# Minibinder contacts along the helices of a DUF3782 protein

A single tryptophan, the only one in the chain, sits amid a run of hydrophobic side chains on the DUF3782 domain-containing protein from the TACK group of archaea. Acidic and basic residues border this largely helical site, which is approached here with a 67-residue, two-helix minibinder. All structures and binding outcomes below come from prediction, and none has been measured.

Target sequence: MTTKKEFLRLLEEDNEFRLAVAGFLGYGEILKRLEKHDRKFVMILKRLREHDKKFTEVLTRLEEHDRKFTEVLTRLEEHDKKFAEILNEIKQLREDFKRLSTRVEVTIGSMGRRWGEDLERMVLEIFKEALEKRGIEPRES

Starting binder: SDEERLARIEALLRRLRRLRARLMRYADQYEEAGRRDPRRRAEIFARMNATVEEIKEVVRQILRAAF

Co-folded model of the target and the binder:
């Protein structure tokens, strides 16, 4: 399976793809942090590429275990689909807060903006934690 | 296991969709109540905030299960 490997390569090499992923999530803070931390971004992609390479090597070395390879590839496909579903639901939530932020009733509009900002901050925090677990030094904004 | 993790994420996604719908219904109710019923508006506003806190916790659980 090369879908995860291709995704990681595109993040590293394709600025338009990186911006599309950030735009899909709707999180301007995440994009800003990626731009501020060019070295960290490259390191993240390098680590993910290394994991893909090791995974590919394991699959190659286990070719004689076709049933395990098929199971692993199926699980990767399931993970890819679930990840897309998660991103879509977060996008929908962002749109909900945006719709609330544009309502003429002042209290609802102001809270929609606040809740949208809270969501962006929370998603960024979790991505930062994931980077730290992988040994990538975070830059604080 | 991976199967248990994916099932948990799916359950959390279903809950997230329900909470989103609930929030939008409360927002509609808040606007319908208007200034004529400040106690009802305050009650609905409190429920909206509680719903958003629940949403944030569910999103946190989803993302941490995914990563």
């Amino acid at each position: 399976m090369t879908t995860k490997k291709e995704f990681l390569r595109l993040l590293e090499e394709d600025n338009e793809f990186r911006l599309a992923v950030a735009g899909f999530l709707g999180y301007g803070e995440i994009l800003k942090r990626l731009e501020k931390h060019d070295r960290k971004f490259v390191m993240i992609l390098k680590r993910l590429r290394e994991h893909d390479k090791k995974f590919t090597e394991v699959l190659t070395r286990l070719e004689e275990h076709d049933r395990k390879f098929t199971e692993v590839l199926t699980r990767l496909e399931e993970h890819d689909k679930k990840f897309a579903e998660i991103l879509n639901e977060i996008k929908q939530l962002r749109e909900d807060f945006k719709r609330l932020s544009t309502r003429v009733e002042v209290t609802i509009g102001s809270m929609g903006r606040r809740w949208g900002e809270d969501l962006e901050r929370m998603v960024l925090e979790i991505f930062k934690e994931a980077l730290e677990k992988r040994g990538i030094e975070p830059r604080e904004s | 296991s991976d199967e248990e993790r994916l099932a948990r994420i799916e359950a959390l996604l279903r809950r997230l969709r329900r909470l989103r719908a609930r929030l939008m219904r409360y927002a509609d109710q808040y606007e319908e109540a208007g200034r004529r019923d400040p106690r009802r508006r305050a009650e609905i506003f409190a429920r909206m905030n509680a719903t958003v806190e629940e949403i944030k916790e569910v999103v946190r659980q989803i993302l941490r299960a995914a990563f």

Each variant is made from, and compared with, the best design so far, called the incumbent. Edits always refer to the binder. Residues numbered above 67 belong to the target, and lower numbers to the binder unless stated otherwise.

## The Trp115 patch and its flanks

M48Y+R60K ranks lower than the starting design. On the binder's second helix, Tyr48 keeps the methionine's contacts with target Ile108 and Trp115 and adds Met111, while Lys60 lies against Met122 and Ile126 as the arginine did. The first helix loses a hydrogen bond from Arg5 to target His79, but the contacts do not clearly explain the decline, and neither edit is kept.

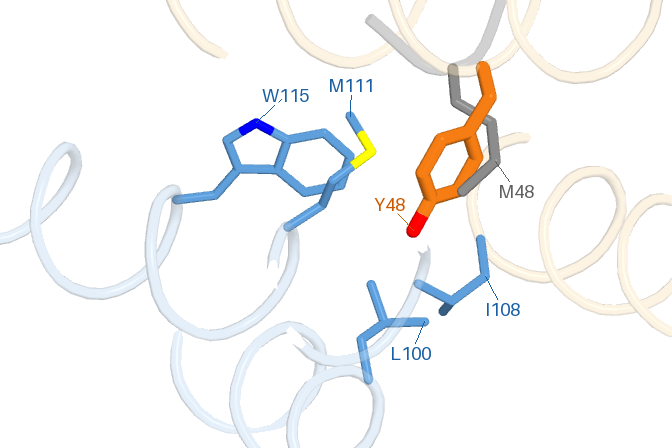
M48Y beside target Ile108, Met111 and Trp115, with the old side chain in gray, the new one in orange and target residues in blue. Throughout, dashed lines are the polar contacts of just the one model drawn; the discussion ignores those that don't recur across predictions.

K56F+I62L is predicted to bind more tightly and becomes the incumbent. Lys56, on the second helix, formed a salt bridge with target Asp118 and rested on Met122. Phe56 trades the bridge for packing across Phe97, Trp115, Asp118, Leu119 and Met122, a mostly nonpolar surface well suited to an aromatic ring. Leu62 retains the contact with Ile86, and binder Ala66 now meets target Phe83. The ring is the likelier source of the gain, although this pair cannot separate the two edits.

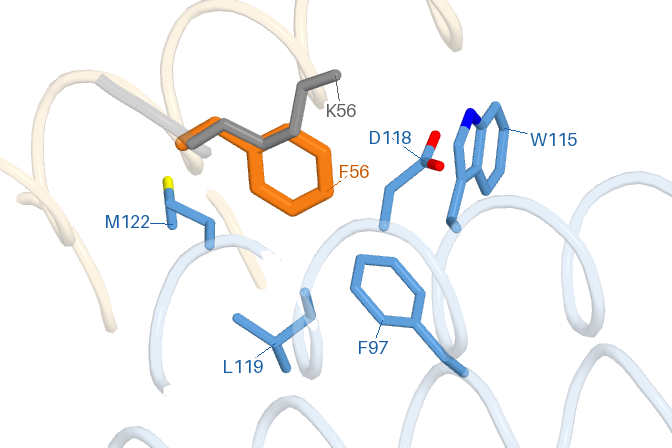
K56F with target Phe97, Trp115, Asp118, Leu119 and Met122.

With I9W+R41F, the modelled interface deteriorates. Trp9, early in the first helix, adds target His79 to the Lys82 and Ile86 contacts of the isoleucine. On the second helix, Phe41 finds no lasting partner where Arg41 paired with target Glu105. The lost salt bridge may outweigh the extra packing, or the bulky indole may itself be a poor fit.

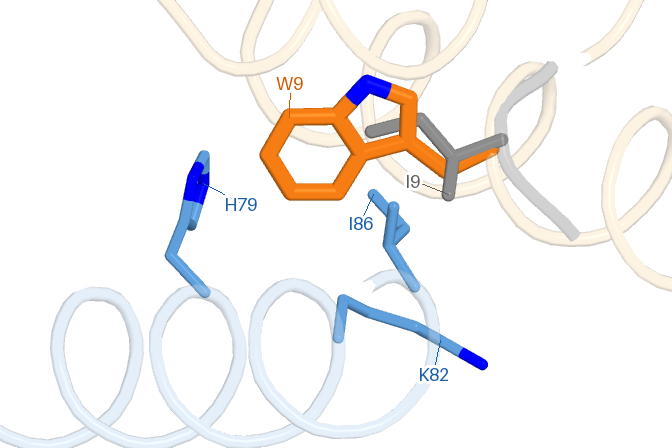
I9W with target His79, Lys82 and Ile86.

F56G+L63V also scores below the incumbent. Glycine leaves the Trp115 patch with only a glancing approach to Met122 and Ile126. Val63, near the end of the second helix, keeps target Phe127 and gains Ala130, but gives up the leucine's contacts with Ile90, Val123 and Ile126. A new hydrogen bond from binder Asn49 to Trp115 apparently cannot make up for the hydrophobic bulk removed.

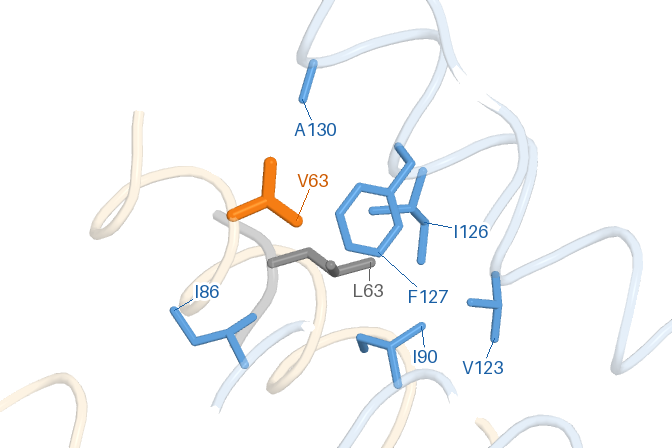
L63V with target Ile86, Ile90, Val123, Ile126, Phe127 and Ala130.

Y30V outperforms the incumbent in silico and is carried forward. Tyr30, late in the first helix, lay against target Glu105, Thr107 and Ile108, whereas Val30 touches just Ile108, which binder Met48 no longer reaches. The contacts alone do not account for this gain. One possibility is that a compact side chain lets the helix settle more comfortably beside the target's loop.

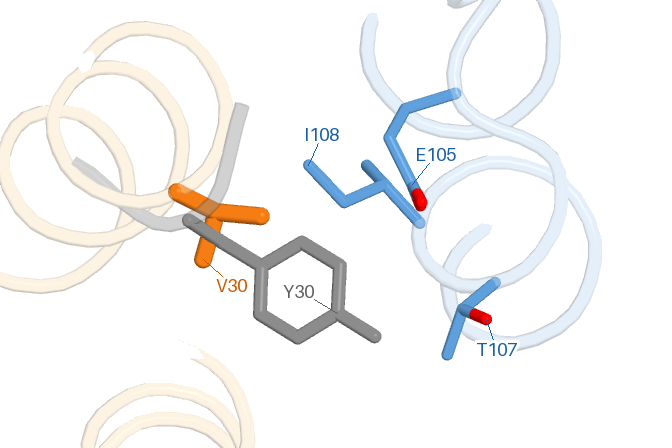
Y30V with target Glu105, Thr107 and Ile108.

F56V is predicted to bind far more weakly. Valine retains Met122 but misses Phe97, Trp115, Asp118 and Leu119, and the binder's Arg41 loses its salt bridge to Glu105. This edit stands alone, so it shows how much the incumbent depends on Phe56. Hydrophobicity is apparently insufficient without the reach to span the patch.

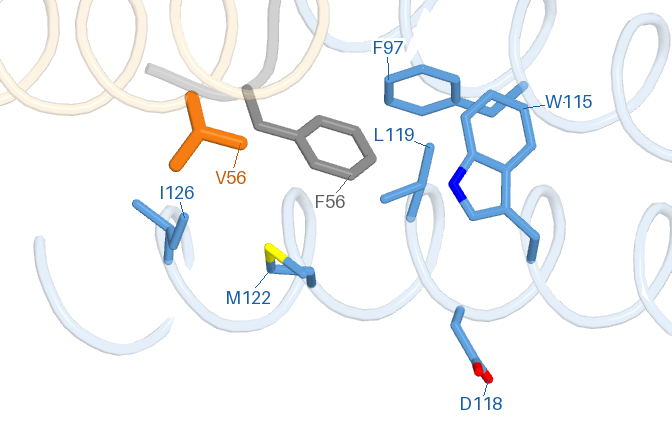
F56V with target Phe97, Trp115, Asp118, Leu119, Met122 and Ile126.

## The charged border, from Glu85 to Arg103

L13K+M24P ranks higher, and both first-helix edits join the incumbent. Leu13 lay against target Glu85, Ile86 and Glu89, a rather acidic setting for a leucine. Lys13 forms a salt bridge with Glu85 and still rests on Glu89, despite the nearby positive charge of Lys82. Pro24 gives up the methionine's contacts with Asp96 and Leu100 and only grazes Arg103, while binder Ala27 comes to lie against Arg103 and Ile108. Proline usually disturbs a helix and may reshape this one, so either edit could contribute.

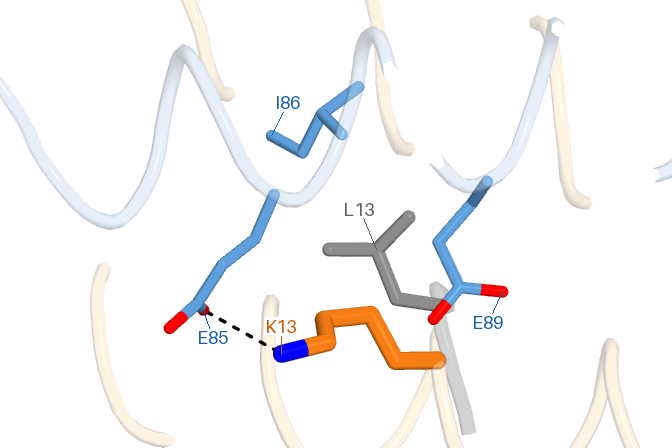
L13K with target Glu85, Ile86 and Glu89.

D28L underperforms in silico. Asp28, on the first helix, forms a salt bridge with Arg103 in the target's loop, and leucine merely brushes that arginine. A nonpolar side chain has no way to engage the guanidinium group electrostatically, which probably explains the loss.

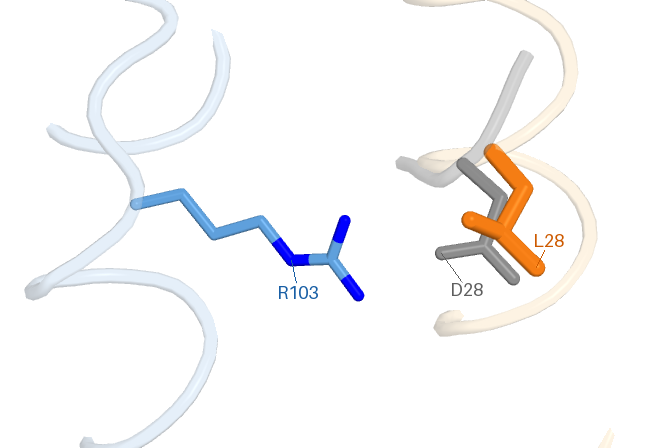
D28L beside target Arg103.

L62K+R64A scores far below the incumbent. Near the end of the second helix, Lys62 exchanges packing against target Ile86 for a salt bridge with Glu89, and Ala64 cannot replace the arginine's bridge to Glu129. The binder shifts on the target, with Ile9 also leaving Ile86. The new charge pair seems a poor return for these losses, though the cost cannot be divided between the edits.

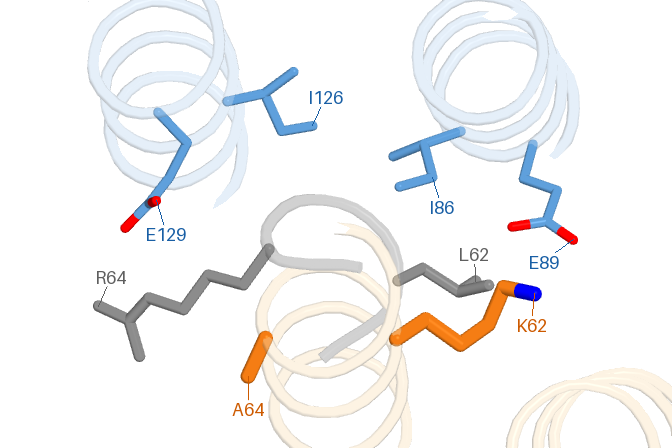
L62K+R64A with target Ile86, Glu89, Ile126 and Glu129.

## The hydrophobic face around Met122

M48T+F56W ranks much lower. The prediction yields no reliable placement of the binder, so the new contacts cannot be read. In the incumbent, Met48 and Phe56 both touch target Trp115. Threonine may be too short to reach it, and tryptophan too large for the space that phenylalanine occupies, but neither explanation is tested alone.

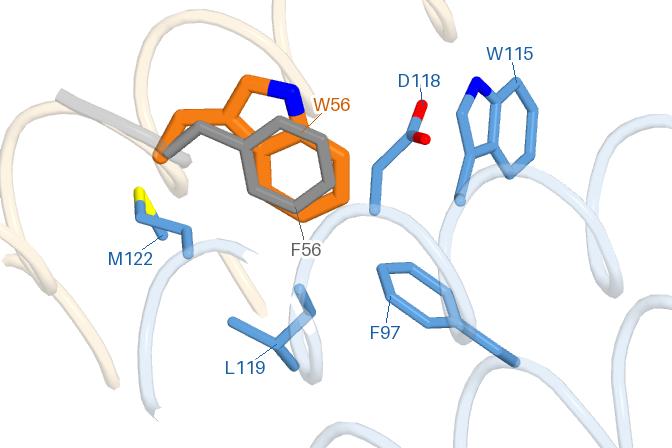
F56W with target Phe97, Trp115, Asp118, Leu119 and Met122.

V59W is predicted to bind much more weakly, again without a dependable binding geometry. Val59, on the second helix, fits against target Ile90 and Met122. That one substitution has so large an effect suggests a tight space with no room for an indole ring.

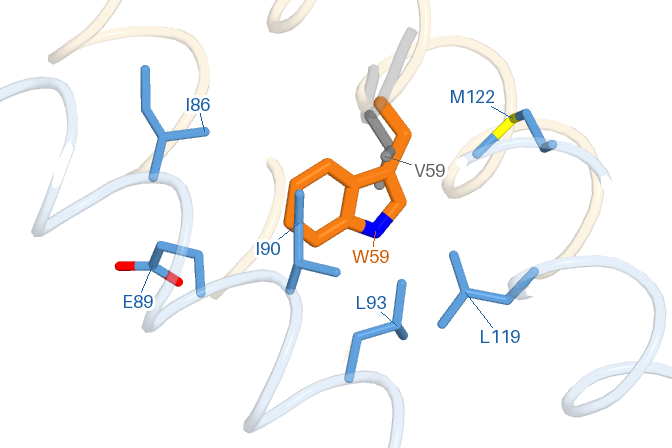
V59W, laid onto the earlier design's pose, with target Ile86, Glu89, Ile90, Leu93, Leu119 and Met122.

For R41Q+F56K, the modelled interface deteriorates. Gln41 has no consistent target contact in place of the salt bridge to Glu105. Lys56, the starting residue, touches only Met122 and does not recover its earlier bridge to Asp118. The result agrees with a preference for phenylalanine here, although the missing charge at position 41 may share the cost.

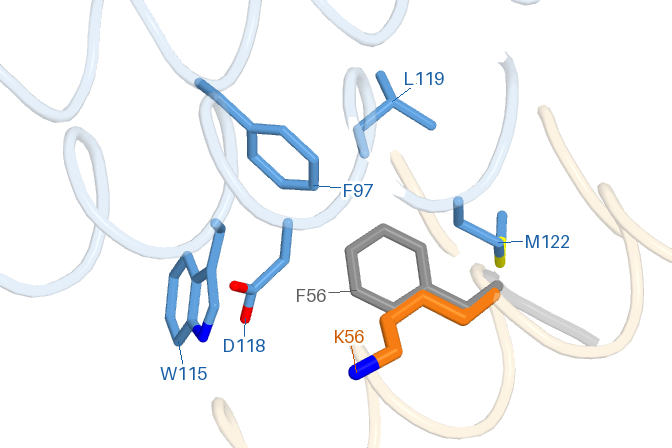
F56K with target Phe97, Trp115, Asp118, Leu119 and Met122.

## The Arg103 loop

D28N ranks about level with the incumbent, which keeps its aspartate. Asn28 replaces the salt bridge to target Arg103 with a hydrogen bond to the same residue. Set beside the leucine variant, this suggests that the position needs a polar partner for the arginine more than a formal negative charge.

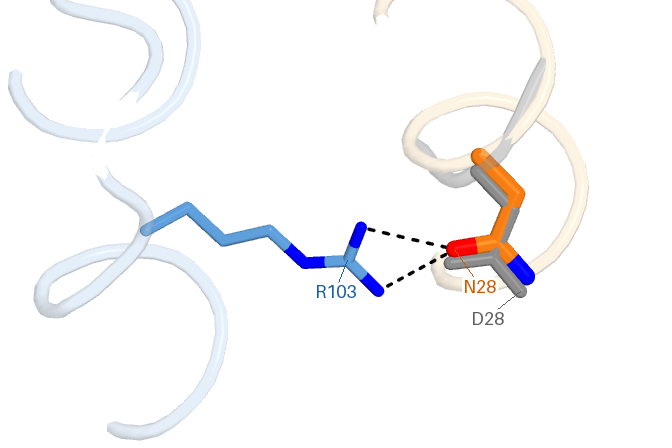
D28N beside target Arg103.

A27L falls far below the incumbent in the ranking. Ala27 sits close against target Arg103 and Ile108, and leucine keeps both while adding Leu100. However, binder Leu23 loses Leu100, and the salt bridges from Asp28 to Arg103 and from Arg20 to Glu89 disappear. The larger side chain probably acts as a wedge, displacing its neighbours on the first helix.

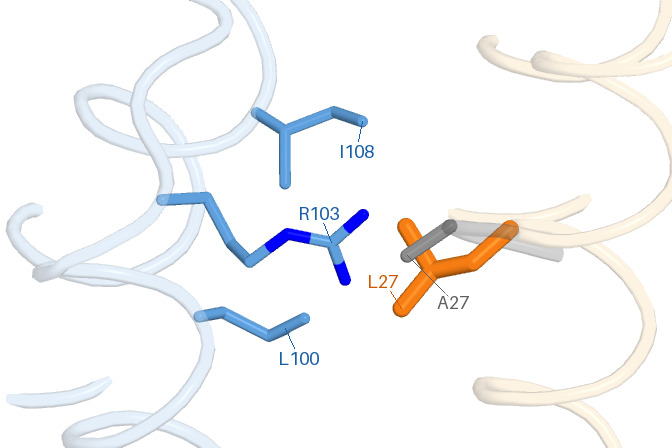
A27L with target Leu100, Arg103 and Ile108.

## The surface around Ile86 and Glu89

R60L+L62D underperforms by a wide margin in silico, and the binder's position becomes uncertain. In the incumbent, Arg60 lies along target Met122 and Leu62 against Ile86. Aspartate would put a negative charge by that hydrophobic residue and near Glu89. Both variants with a charge at position 62 fare very poorly, which suggests a need for a nonpolar residue, though each carries a second edit.

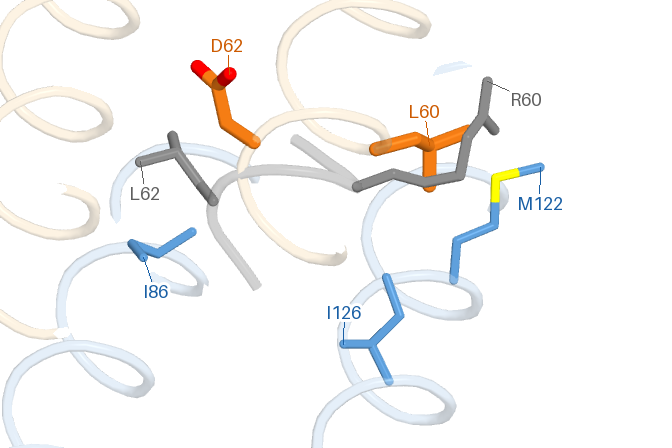
R60L+L62D with target Ile86, Met122 and Ile126.

M48F+L63F is likewise predicted to bind far more weakly, with no trustworthy model of the complex. Met48 touched target Trp115, and Leu63 nestled among Ile90, Val123, Ile126 and Phe127. Rigid rings may crowd sites that suit aliphatic chains, but the responsible position cannot be identified.

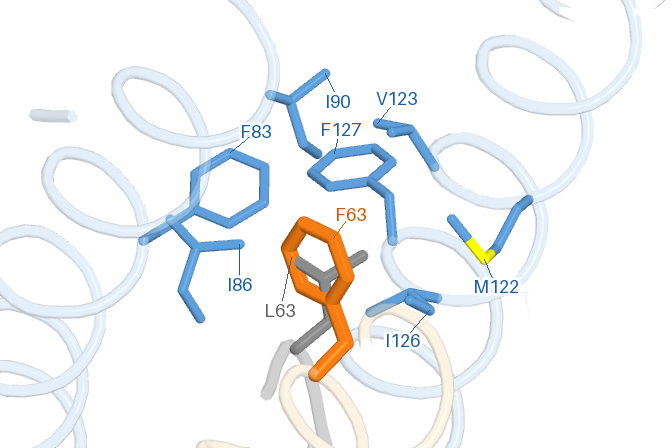
L63F with target Phe83, Ile86, Ile90, Met122, Val123, Ile126 and Phe127.

R20N+V59H scores far lower and leaves the docking unresolved. Arg20, midway along the first helix, bridges target Glu89 and Asp96, hydrogen-bonds to Gln92 and rests on Leu93. Asparagine lacks the length and charge to reproduce this network. His59 would also bring a larger, polar ring against Ile90 and Met122, so both edits are plausible liabilities.

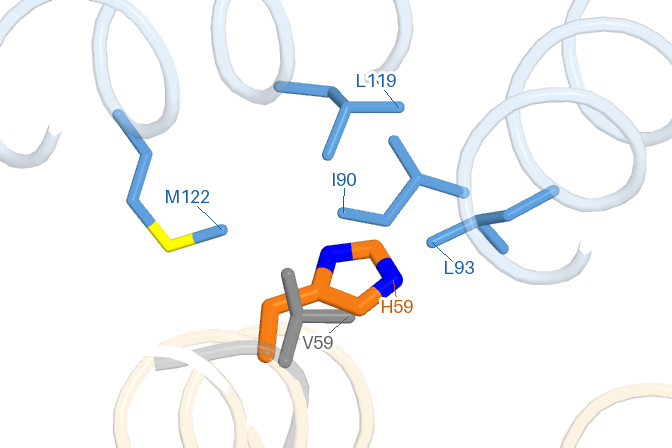
V59H, laid onto the earlier design's pose, with target Ile90, Leu93, Leu119 and Met122.

K13A+L23I ranks lower than the incumbent. Ala13 loses the salt bridge to target Glu85 and scarcely reaches Glu89, while Ile23 preserves the leucine's contact with Leu100. The missing lysine is the more evident cause, although a β-branched residue at position 23 could also strain the first helix.

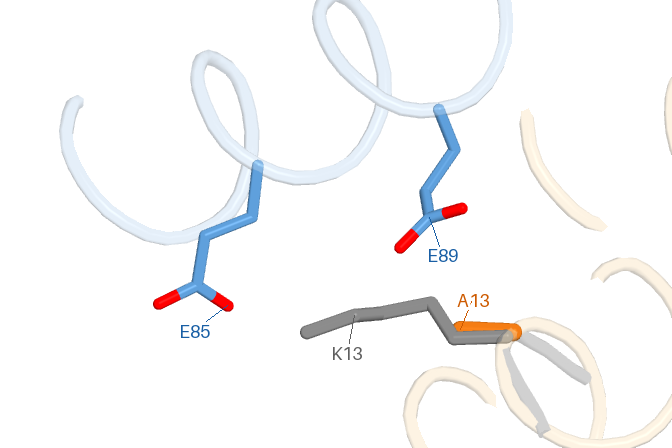
K13A with target Glu85 and Glu89.

## The complex and the target's preferences

The best design overall carries L13K+M24P+Y30V+K56F+I62L. It ranks far above the starting design, and its interface is predicted with confidence.

Final binder: SDEERLARIEALKRRLRRLRARLPRYADQVEEAGRRDPRRRAEIFARMNATVEEIFEVVRQLLRAAF

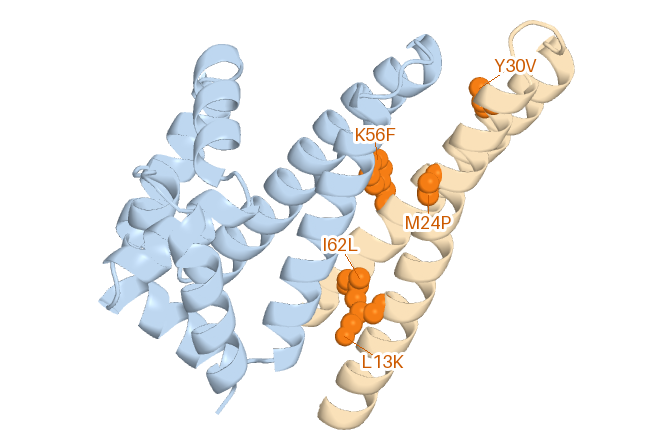
The final complex, with the target in pale blue, the binder in pale orange and side chains that differ from the start as orange spheres.

The predictions favor a closely fitted hydrophobic face on the binder's second helix. Its best-supported element is Phe56, spanning target Phe97, Trp115, Leu119 and Met122. Around it they favor moderate, nonaromatic side chains: Met48 on Trp115, Val59 against Ile90 and Met122, Leu62 on Ile86, and Leu63 among Ile90, Val123, Ile126 and Phe127.

Beside the target's loop, the models prefer small residues, with alanine at binder position 27 and valine over tyrosine at 30. Position 28 suits a polar partner for Arg103, either aspartate or asparagine. The target's acidic border appears to want long, basic side chains: Lys13 for Glu85, Arg20 for Glu89 and Asp96, Arg41 for Glu105 and Arg64 for Glu129. These pairings, like the roles of Pro24, Met48, Leu62 and Leu63, are less certain because they were only changed alongside other edits.

The clearest things to avoid, on these predictions, are shrinking Phe56, adding bulk at 27 or 59, and placing a nonpolar residue at 28. Charge at 62 is also suspect. Additional contacts are no guarantee of a higher rank, and the favored side chain is generally one that matches both the chemistry and the space available.